Q: The target is the PUA domain of the 60S ribosome subunit biogenesis protein NIP7 homolog from Dictyostelium discoideum.

Target sequence: KYKVWVKPSSEMSWMYGNNLLKAGLGRITEDTPANQGVVLFSMNDVPIGFGVTSKSTHECRKLDPQALVVYHYGDVG

Starting minibinder: SSNESTPAGRQLAAFARRQGKSTPDEGFSIDFARGAIREFRRALREYLREGDPALRRSIRTTRRLIRQAERVLARLEERERNQ

The predicted pose of the binder on its target:
């Protein structure tokens, strides 16, 4: 239900097990709460993992590029 | 109440969450795990219907994600029964 799309530039980092930063956030579903389980997709709608949000959708809009937005839990790599 | 309601249990759980980022797999809900499996199975079904050999890696990795999510679900369900 709640989804996050990862920019191509950050897909490799995510697959290495790194958390997703704001700079790599391509899209996020409306009204996603903080601390919410989410499924992560590439911008081409390919599933690439799942994790937990650190911030809500609204909060993500205010963050600097280096801020953490999704904790890494699982990936395709 | 569960072991996690004790002060020592809460402190240990908080420490484990910081070591495993903000949320270990115990923090996921059963509903989330089921939803993730459904999303991954839907994507897998679409890849298989497409039949494109270029999608073989995507098929393999999607199956891996399904297995990961199923392991999380099984652990959560076992934890629910132990309460």
């Amino acid at each position: 239900k709640y989804k996050v799309w990862v920019k191509p530039s950050s897909e490799m980092s995510w697959m290495y097990g790194n958390n997703l930063l704001k700079a790599g956030l391509g899209r996020i579903t409306e009204d996603t709460p903080a601390n919410q389980g989410v499924v992560l997709f590439s911008m081409n709608d390919v599933p690439i993992g799942f994790g937990v949000t650190s911030k809500s959708t609204h909060e993500c809009r205010k963050l600097d590029p280096q801020a953490l937005v999704v904790y890494h839990y699982g990936d395709v790599g | 109440s569960s072991n996690e309601s004790t002060p020592a249990g809460r402190q240990l759980a908080a420490f484990a969450r910081r070591q495993g980022k903000s949320t270990p797999d115990e923090g996921f809900s059963i509903d989330f795990a089921r939803g993730a499996i459904r999303e991954f199975r839907r994507a897998l079904r679409e890849y298989l219907r497409e039949g494109d050999p270029a999608l073989r890696r995507s098929i393999r990795t999607t199956r891996r994600l399904i297995r990961q999510a199923e392991r999380v679900l099984a652990r959560l369900e076992e934890r629910e029964r132990n309460q």

A: All structures and binding effects here are computed, not measured.

Q: Does the binder mutation F28D favour or disfavour binding?

A: It is predicted to disfavour binding. The binder's loop residue Phe28 rests against target Gly37, Phe50, Gly51, Val52 and Tyr73. With aspartate, no reliable binding arrangement emerges, probably because a small, charged group cannot cover this largely nonpolar patch.

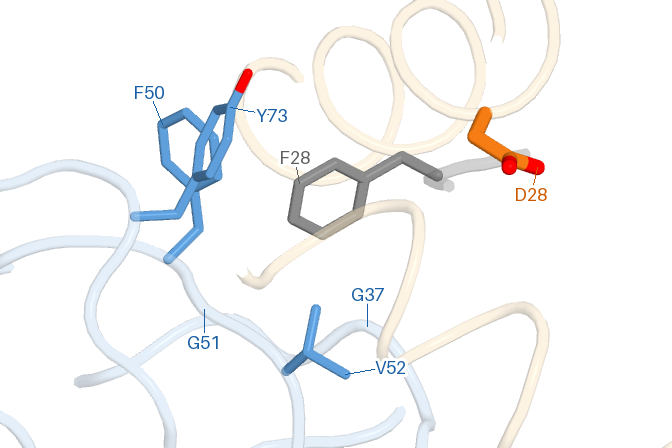
F28D overlaid on the earlier pose, with the old side chain gray, the new one orange, and target Gly37, Phe50, Val52 and Tyr73 blue. Here and below, any dashes link polar atoms that lie close in one sampled model; the text follows the consensus of the predictions, so the two can differ.

Q: Is K21E+A36P+R64P+R75Y an upgrade over the starting design?

A: No, it's a predicted downgrade. Binder Arg64 originally hydrogen-bonds to the backbone of target Val76, whereas the variant cannot be placed with confidence. The prolines may disrupt helices 2 and 3, though no mutation is tested separately.

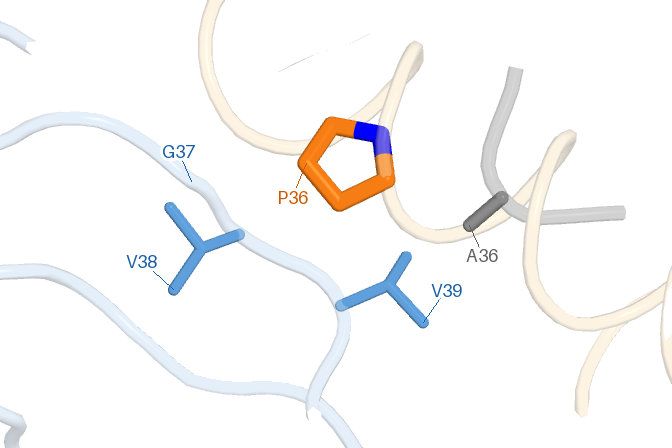
A36P overlaid on the earlier pose, beside target Gly37, Val38 and Val39.

Q: How does binding shift, if at all, with F32L?

A: Predicted binding shifts downward. Phe32, in binder helix 2, covers target Gly37, Val38 and Val39, and leucine yields no dependable complex. Hydrophobicity alone seems insufficient here.

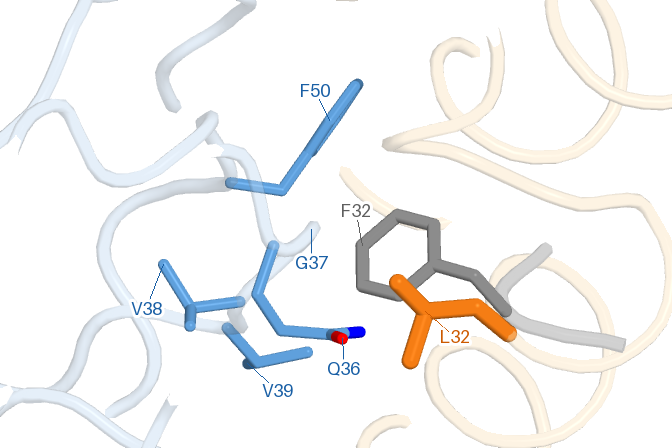
F32L beside target Gly37, Val38, Val39 and Phe50.

Q: Does F15N+Q19T+E39I+S58R bind more tightly than the starting design?

A: Yes, much more tightly in the prediction, making it the best design so far. In binder helix 2, Glu39 only grazes the target, while Ile39 nestles against target Val39, Phe41 and Pro47. The other three positions make little or no contact. The nonpolar match plausibly helps, but the binder also moves, and credit belongs to the set.

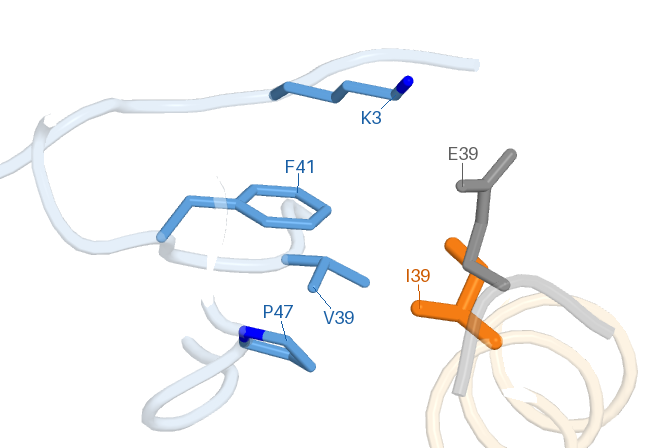
E39I beside target Lys3, Val39, Phe41 and Pro47.

Q: Does adding N3S+R17H+F32S+T61Y improve or worsen binding?

A: It greatly worsens predicted binding. Binder Ser32 loses the phenylalanine's packing, while Tyr61 trades target Val76 for Met15 and Ile48. Binder positions 3 and 17 stay off the interface. Losing the ring is a likely contributor.

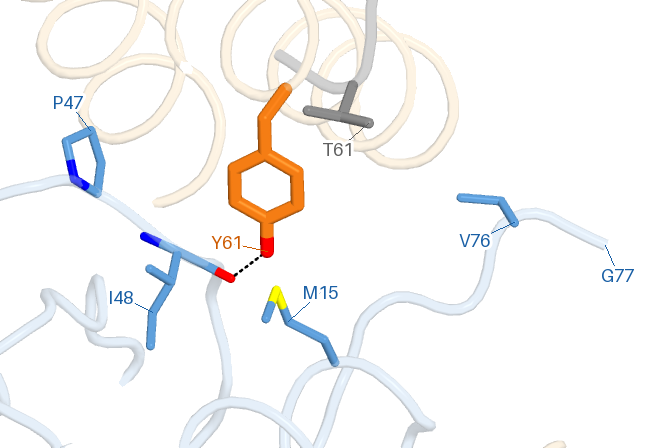
T61Y beside target Met15, Ile48 and Val76.

Q: Does K21H favour or disfavour binding?

A: It is predicted to do neither, so Lys21 stays. This binder loop residue only brushes target Gly17, His72 and Tyr73, so histidine apparently loses little by making no lasting contact.

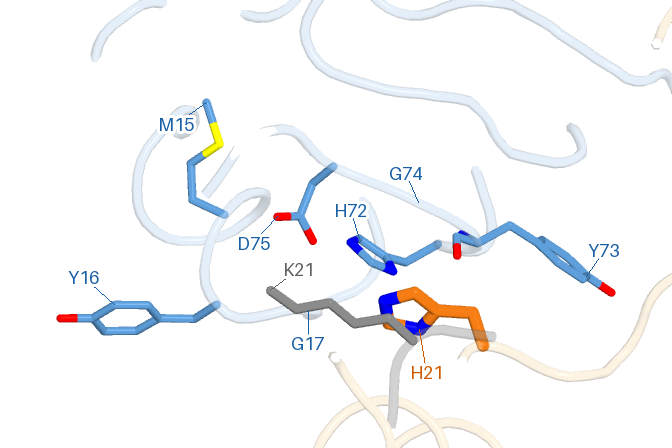
K21H beside target Gly17, His72 and Tyr73.

Q: Is F32H an upgrade over the best design so far?

A: No, it's a large predicted downgrade. Binder His32 meets target Gln36 and Gly37 but gives up Val38, Val39 and Phe50. A smaller, more polar ring seems ill suited to those hydrophobic residues.

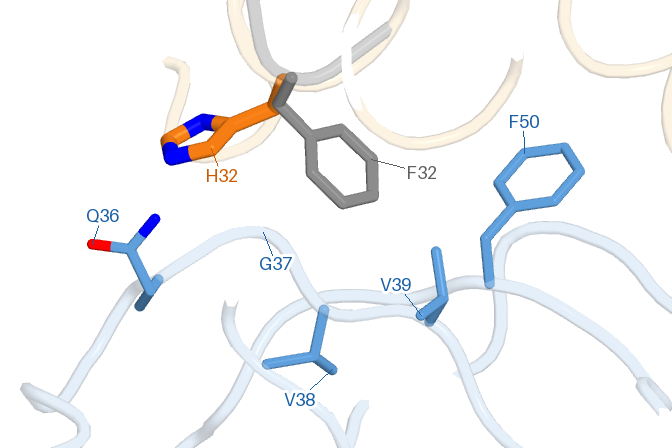
F32H beside target Gln36, Gly37, Val39 and Phe50.

Q: How does binding shift, if at all, with T62A?

A: It shifts upward in the prediction, and Ala62 is carried forward. In binder helix 3, Thr62 skims target Val76, while alanine makes no stable contact. The binder resettles, bringing its Arg58, Thr61 and Leu65 against target Val46, Met15 and Ile48 respectively, while losing contacts with target Val76 and Phe50. The smaller side chain may permit a better seating.

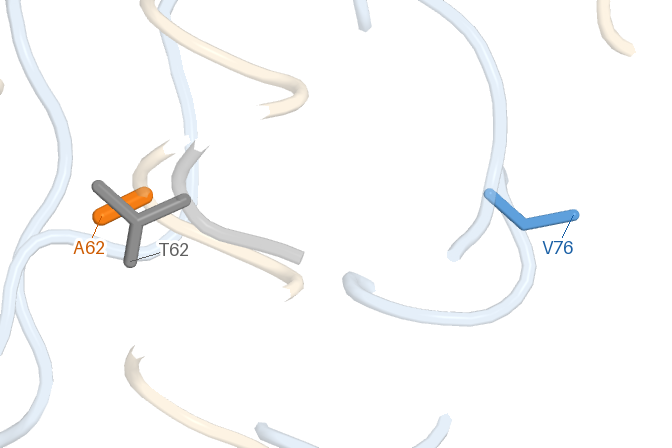
T62A beside target Val76.

Q: Does the F32A variant bind more tightly than the best design so far?

A: No, modelled binding is far weaker. Binder Phe32 spans target Gly37, Val38, Val39 and Phe50. Alanine holds none of them, presumably for lack of reach.

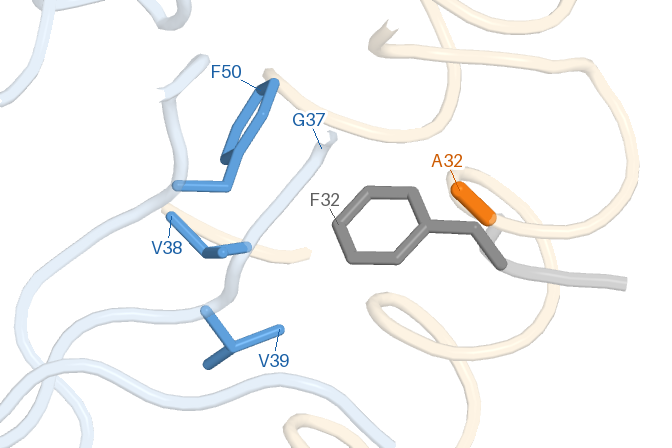
F32A beside target Gly37, Val38, Val39 and Phe50.

Q: Does Q68E improve or worsen binding?

A: Neither; the prediction looks neutral, and Gln68 stays in binder helix 3. Both side chains lean on target Phe50, suggesting that their shared shape matters more than charge.

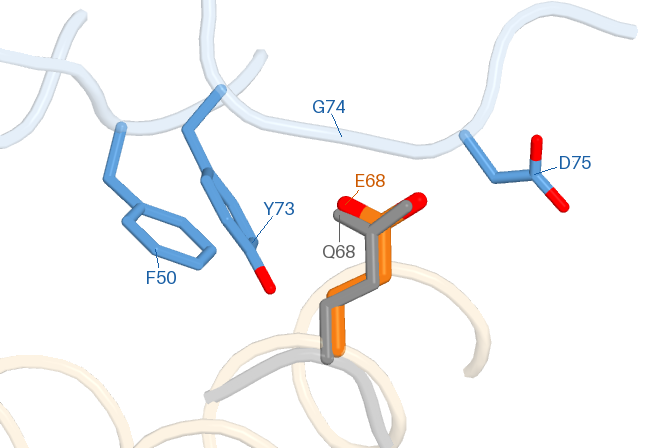
Q68E beside target Phe50, Tyr73 and Asp75.

Q: Does N15F+T23S+I39L+V72I favour or disfavour binding?

A: It strongly disfavours predicted binding. Binder Phe15 gains target Tyr71, but binder Leu39 keeps only target Phe41, losing Val39. The binder's Ser23 loses a faint contact, and its Ile72 keeps valine's partners. Leucine's different branching may fit poorly, but the cause isn't isolated.

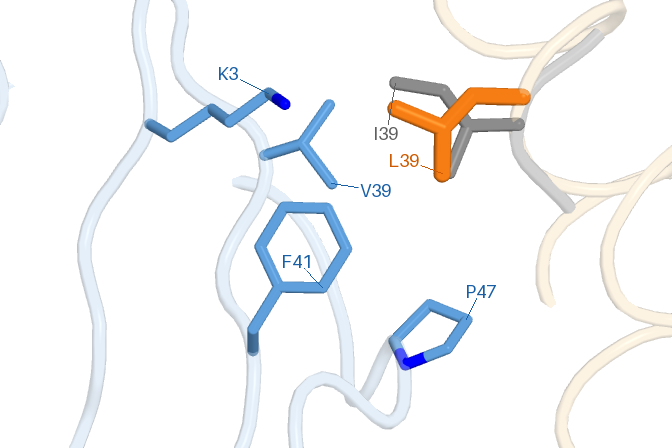
I39L beside target Val39, Phe41 and Pro47.

Q: Is T19N an upgrade?

A: No, it's a predicted sideways move and isn't kept. In binder helix 1, Thr19 has no lasting contact and Asn19 scarcely reaches target Tyr71, so little changes at the interface.

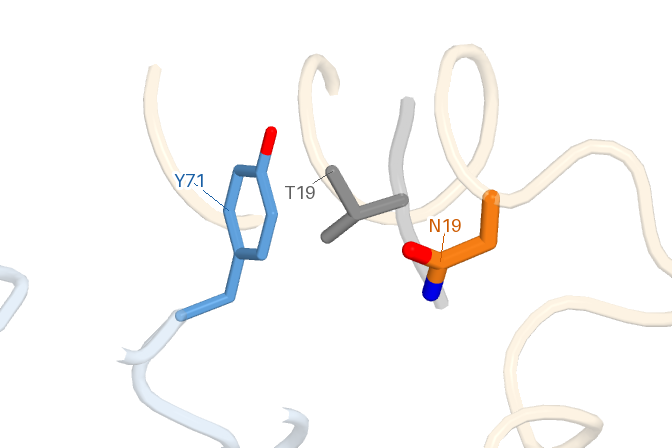
T19N beside target Tyr71.

Q: How does binding shift, if at all, with L12F+F32V+R64V+A69L?

A: Computed binding shifts sharply downward. Binder Val32 leaves the phenylalanine's patch for target Tyr2. The binder's Phe12 and Val64 make no stable contact, and its Leu69 meets target Phe50 as alanine does. Position 32 is again a suspect, though the others may contribute.

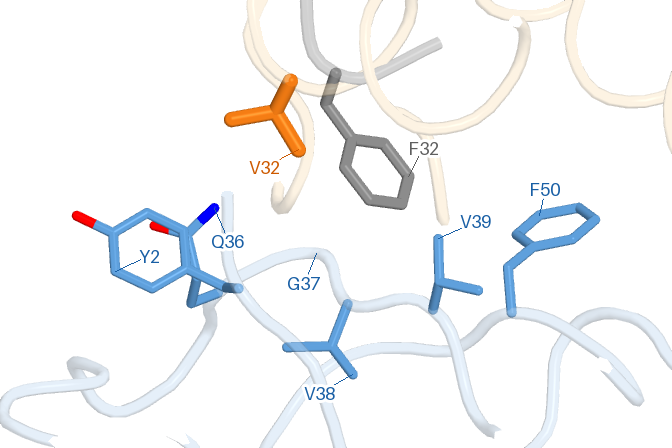
F32V with target Tyr2, Gly37, Val39 and Phe50.

Q: Does the F28H variant bind more tightly than the best design so far?

A: No, binding is expected to be much weaker. Binder His28 retains target Phe50, Gly51, Val52 and Tyr73 but loses Gly37. With most contacts preserved, the cost may come from burying a polar ring.

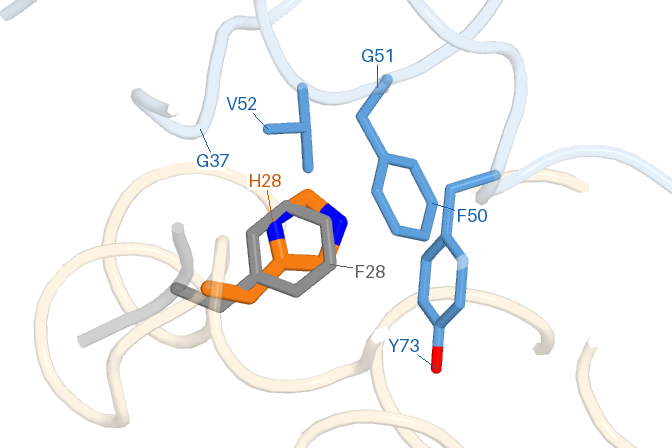
F28H beside target Gly37, Phe50, Val52 and Tyr73.

Q: Does I39G improve or worsen binding?

A: It worsens predicted binding considerably. Glycine removes binder Ile39's contacts with target Val39 and Phe41, and may also loosen helix 2. This single mutation supports a role for the isoleucine itself.

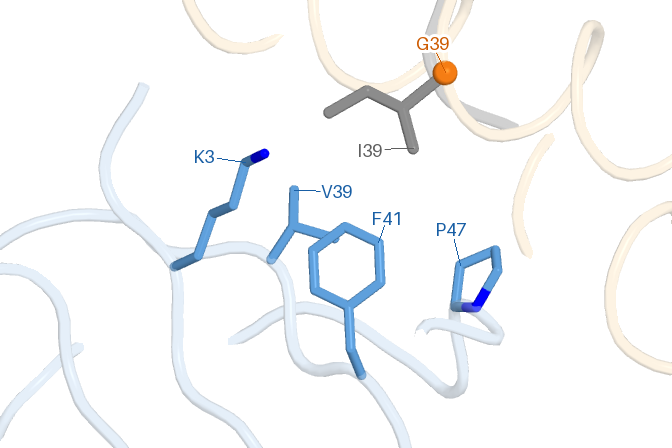
I39G beside target Val39, Phe41 and Pro47.

Q: Does L65Y favour or disfavour binding?

A: It heavily disfavours modelled binding. Leu65, in binder helix 3, lies against target Pro47, Ile48 and Gly49. Tyrosine loses Pro47 but hydrogen-bonds to the Ile48 backbone. Its bulk may displace the helix, since binder Thr61 and Val72 lose target Met15 and Phe50 respectively.

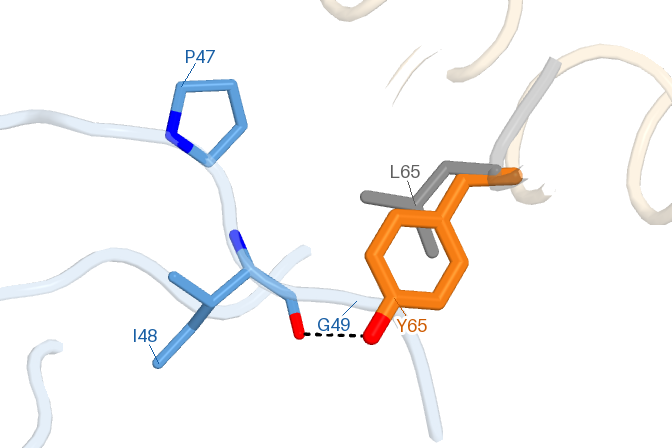
L65Y beside target Pro47, Ile48 and Gly49.

Q: Is N15F+G27S+Q68I+V72I an upgrade?

A: No, it's a steep predicted downgrade. Binder Phe15 and Ser27 meet target Val52, and Ser27 forms a backbone hydrogen bond with target Gly37. Binder Ile68 adds target Tyr73, while binder Ile72 keeps the same partners. These contacts don't explain the loss.

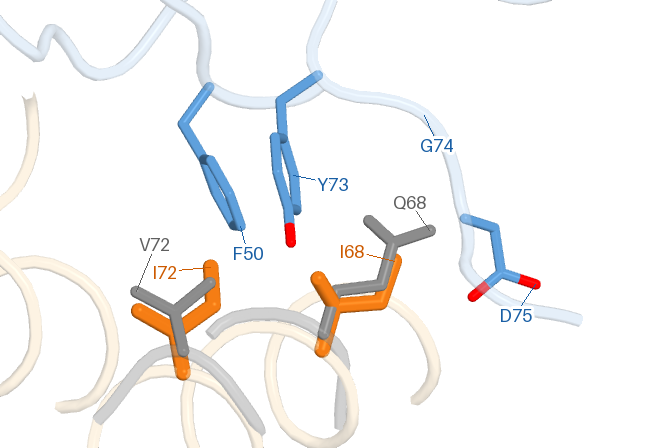
Q68I+V72I beside target Phe50, Tyr73 and Asp75.

Q: How does binding shift, if at all, with L12A?

A: Predicted binding doesn't shift appreciably, so Leu12 stays in binder helix 1. Neither side chain consistently touches the target in this comparison.

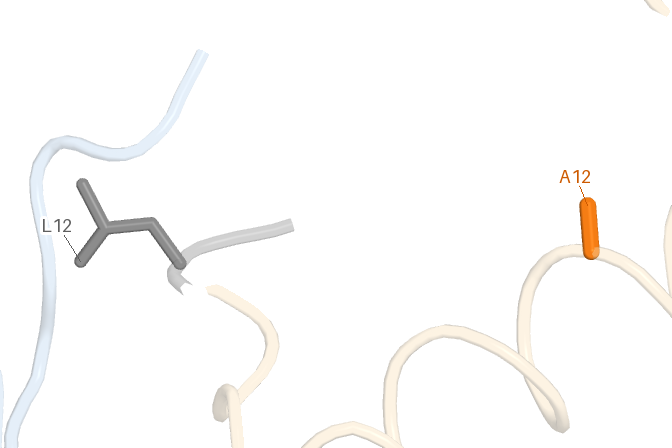
L12A with the old binder overlaid on the new pose and no target residue near enough to draw.

Q: Does the G27F variant bind more tightly than the best design so far?

A: Yes, it is predicted to bind more tightly, and it is kept. The binder's loop residue Gly27 hardly reaches the target, whereas Phe27 lies against target Asn35 and Val52. As the binder moves, its Gln11 engages target Asn19 and Tyr71, and its Leu12 meets target Val52. Both the added ring and these helix 1 contacts may help.

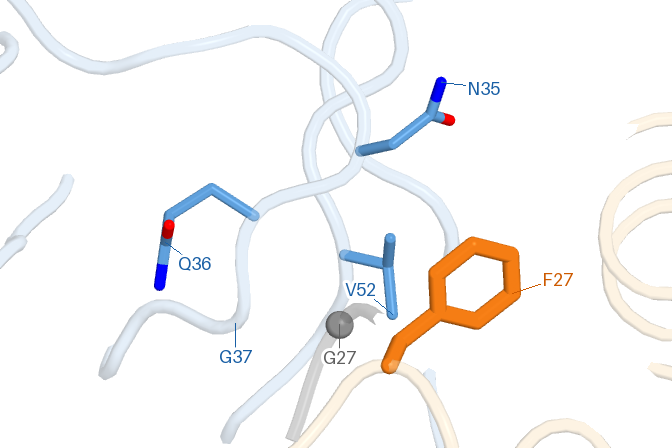
G27F beside target Asn35, Gly37 and Val52.

Q: Which design is best overall?

A: The one carrying F15N+Q19T+G27F+E39I+S58R+T62A, with a confidently modelled interface and far better predicted binding than the start.

Its sequence: SSNESTPAGRQLAANARRTGKSTPDEFFSIDFARGAIRIFRRALREYLREGDPALRRRIRTARRLIRQAERVLARLEERERNQ

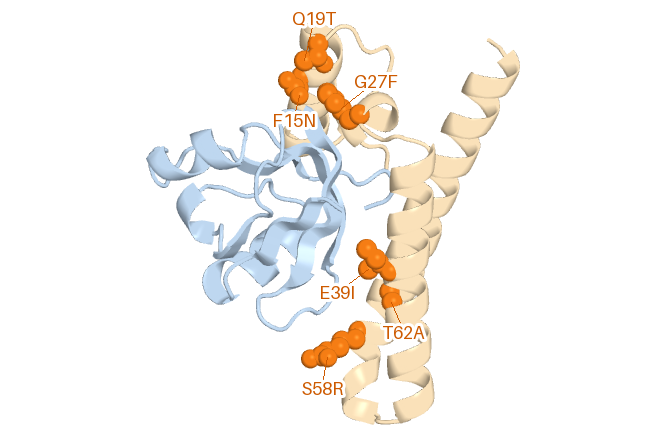
The final complex, with the target pale blue, the binder pale orange and side chains that differ from the start as orange spheres.

Q: What does this target want from a binder?

A: The predictions favour large nonpolar rings at binder positions 28 and 32, covering the target surface around Gly37, Val39, Phe50 and Val52. They also favour isoleucine at binder position 39 against target Val39 and Phe41, and leucine over tyrosine at binder position 65 against target Ile48 and Gly49. Around this core, the binder benefits from phenylalanine at 27 and a small alanine at 62, while positions 12, 19, 21 and 68 tolerate the single mutations tried.

They argue against smaller or polar residues at 28 and 32, glycine at 39 and, less certainly, prolines within helices. An extra hydrogen bond is no guarantee of better predicted binding, especially if the surrounding packing suffers.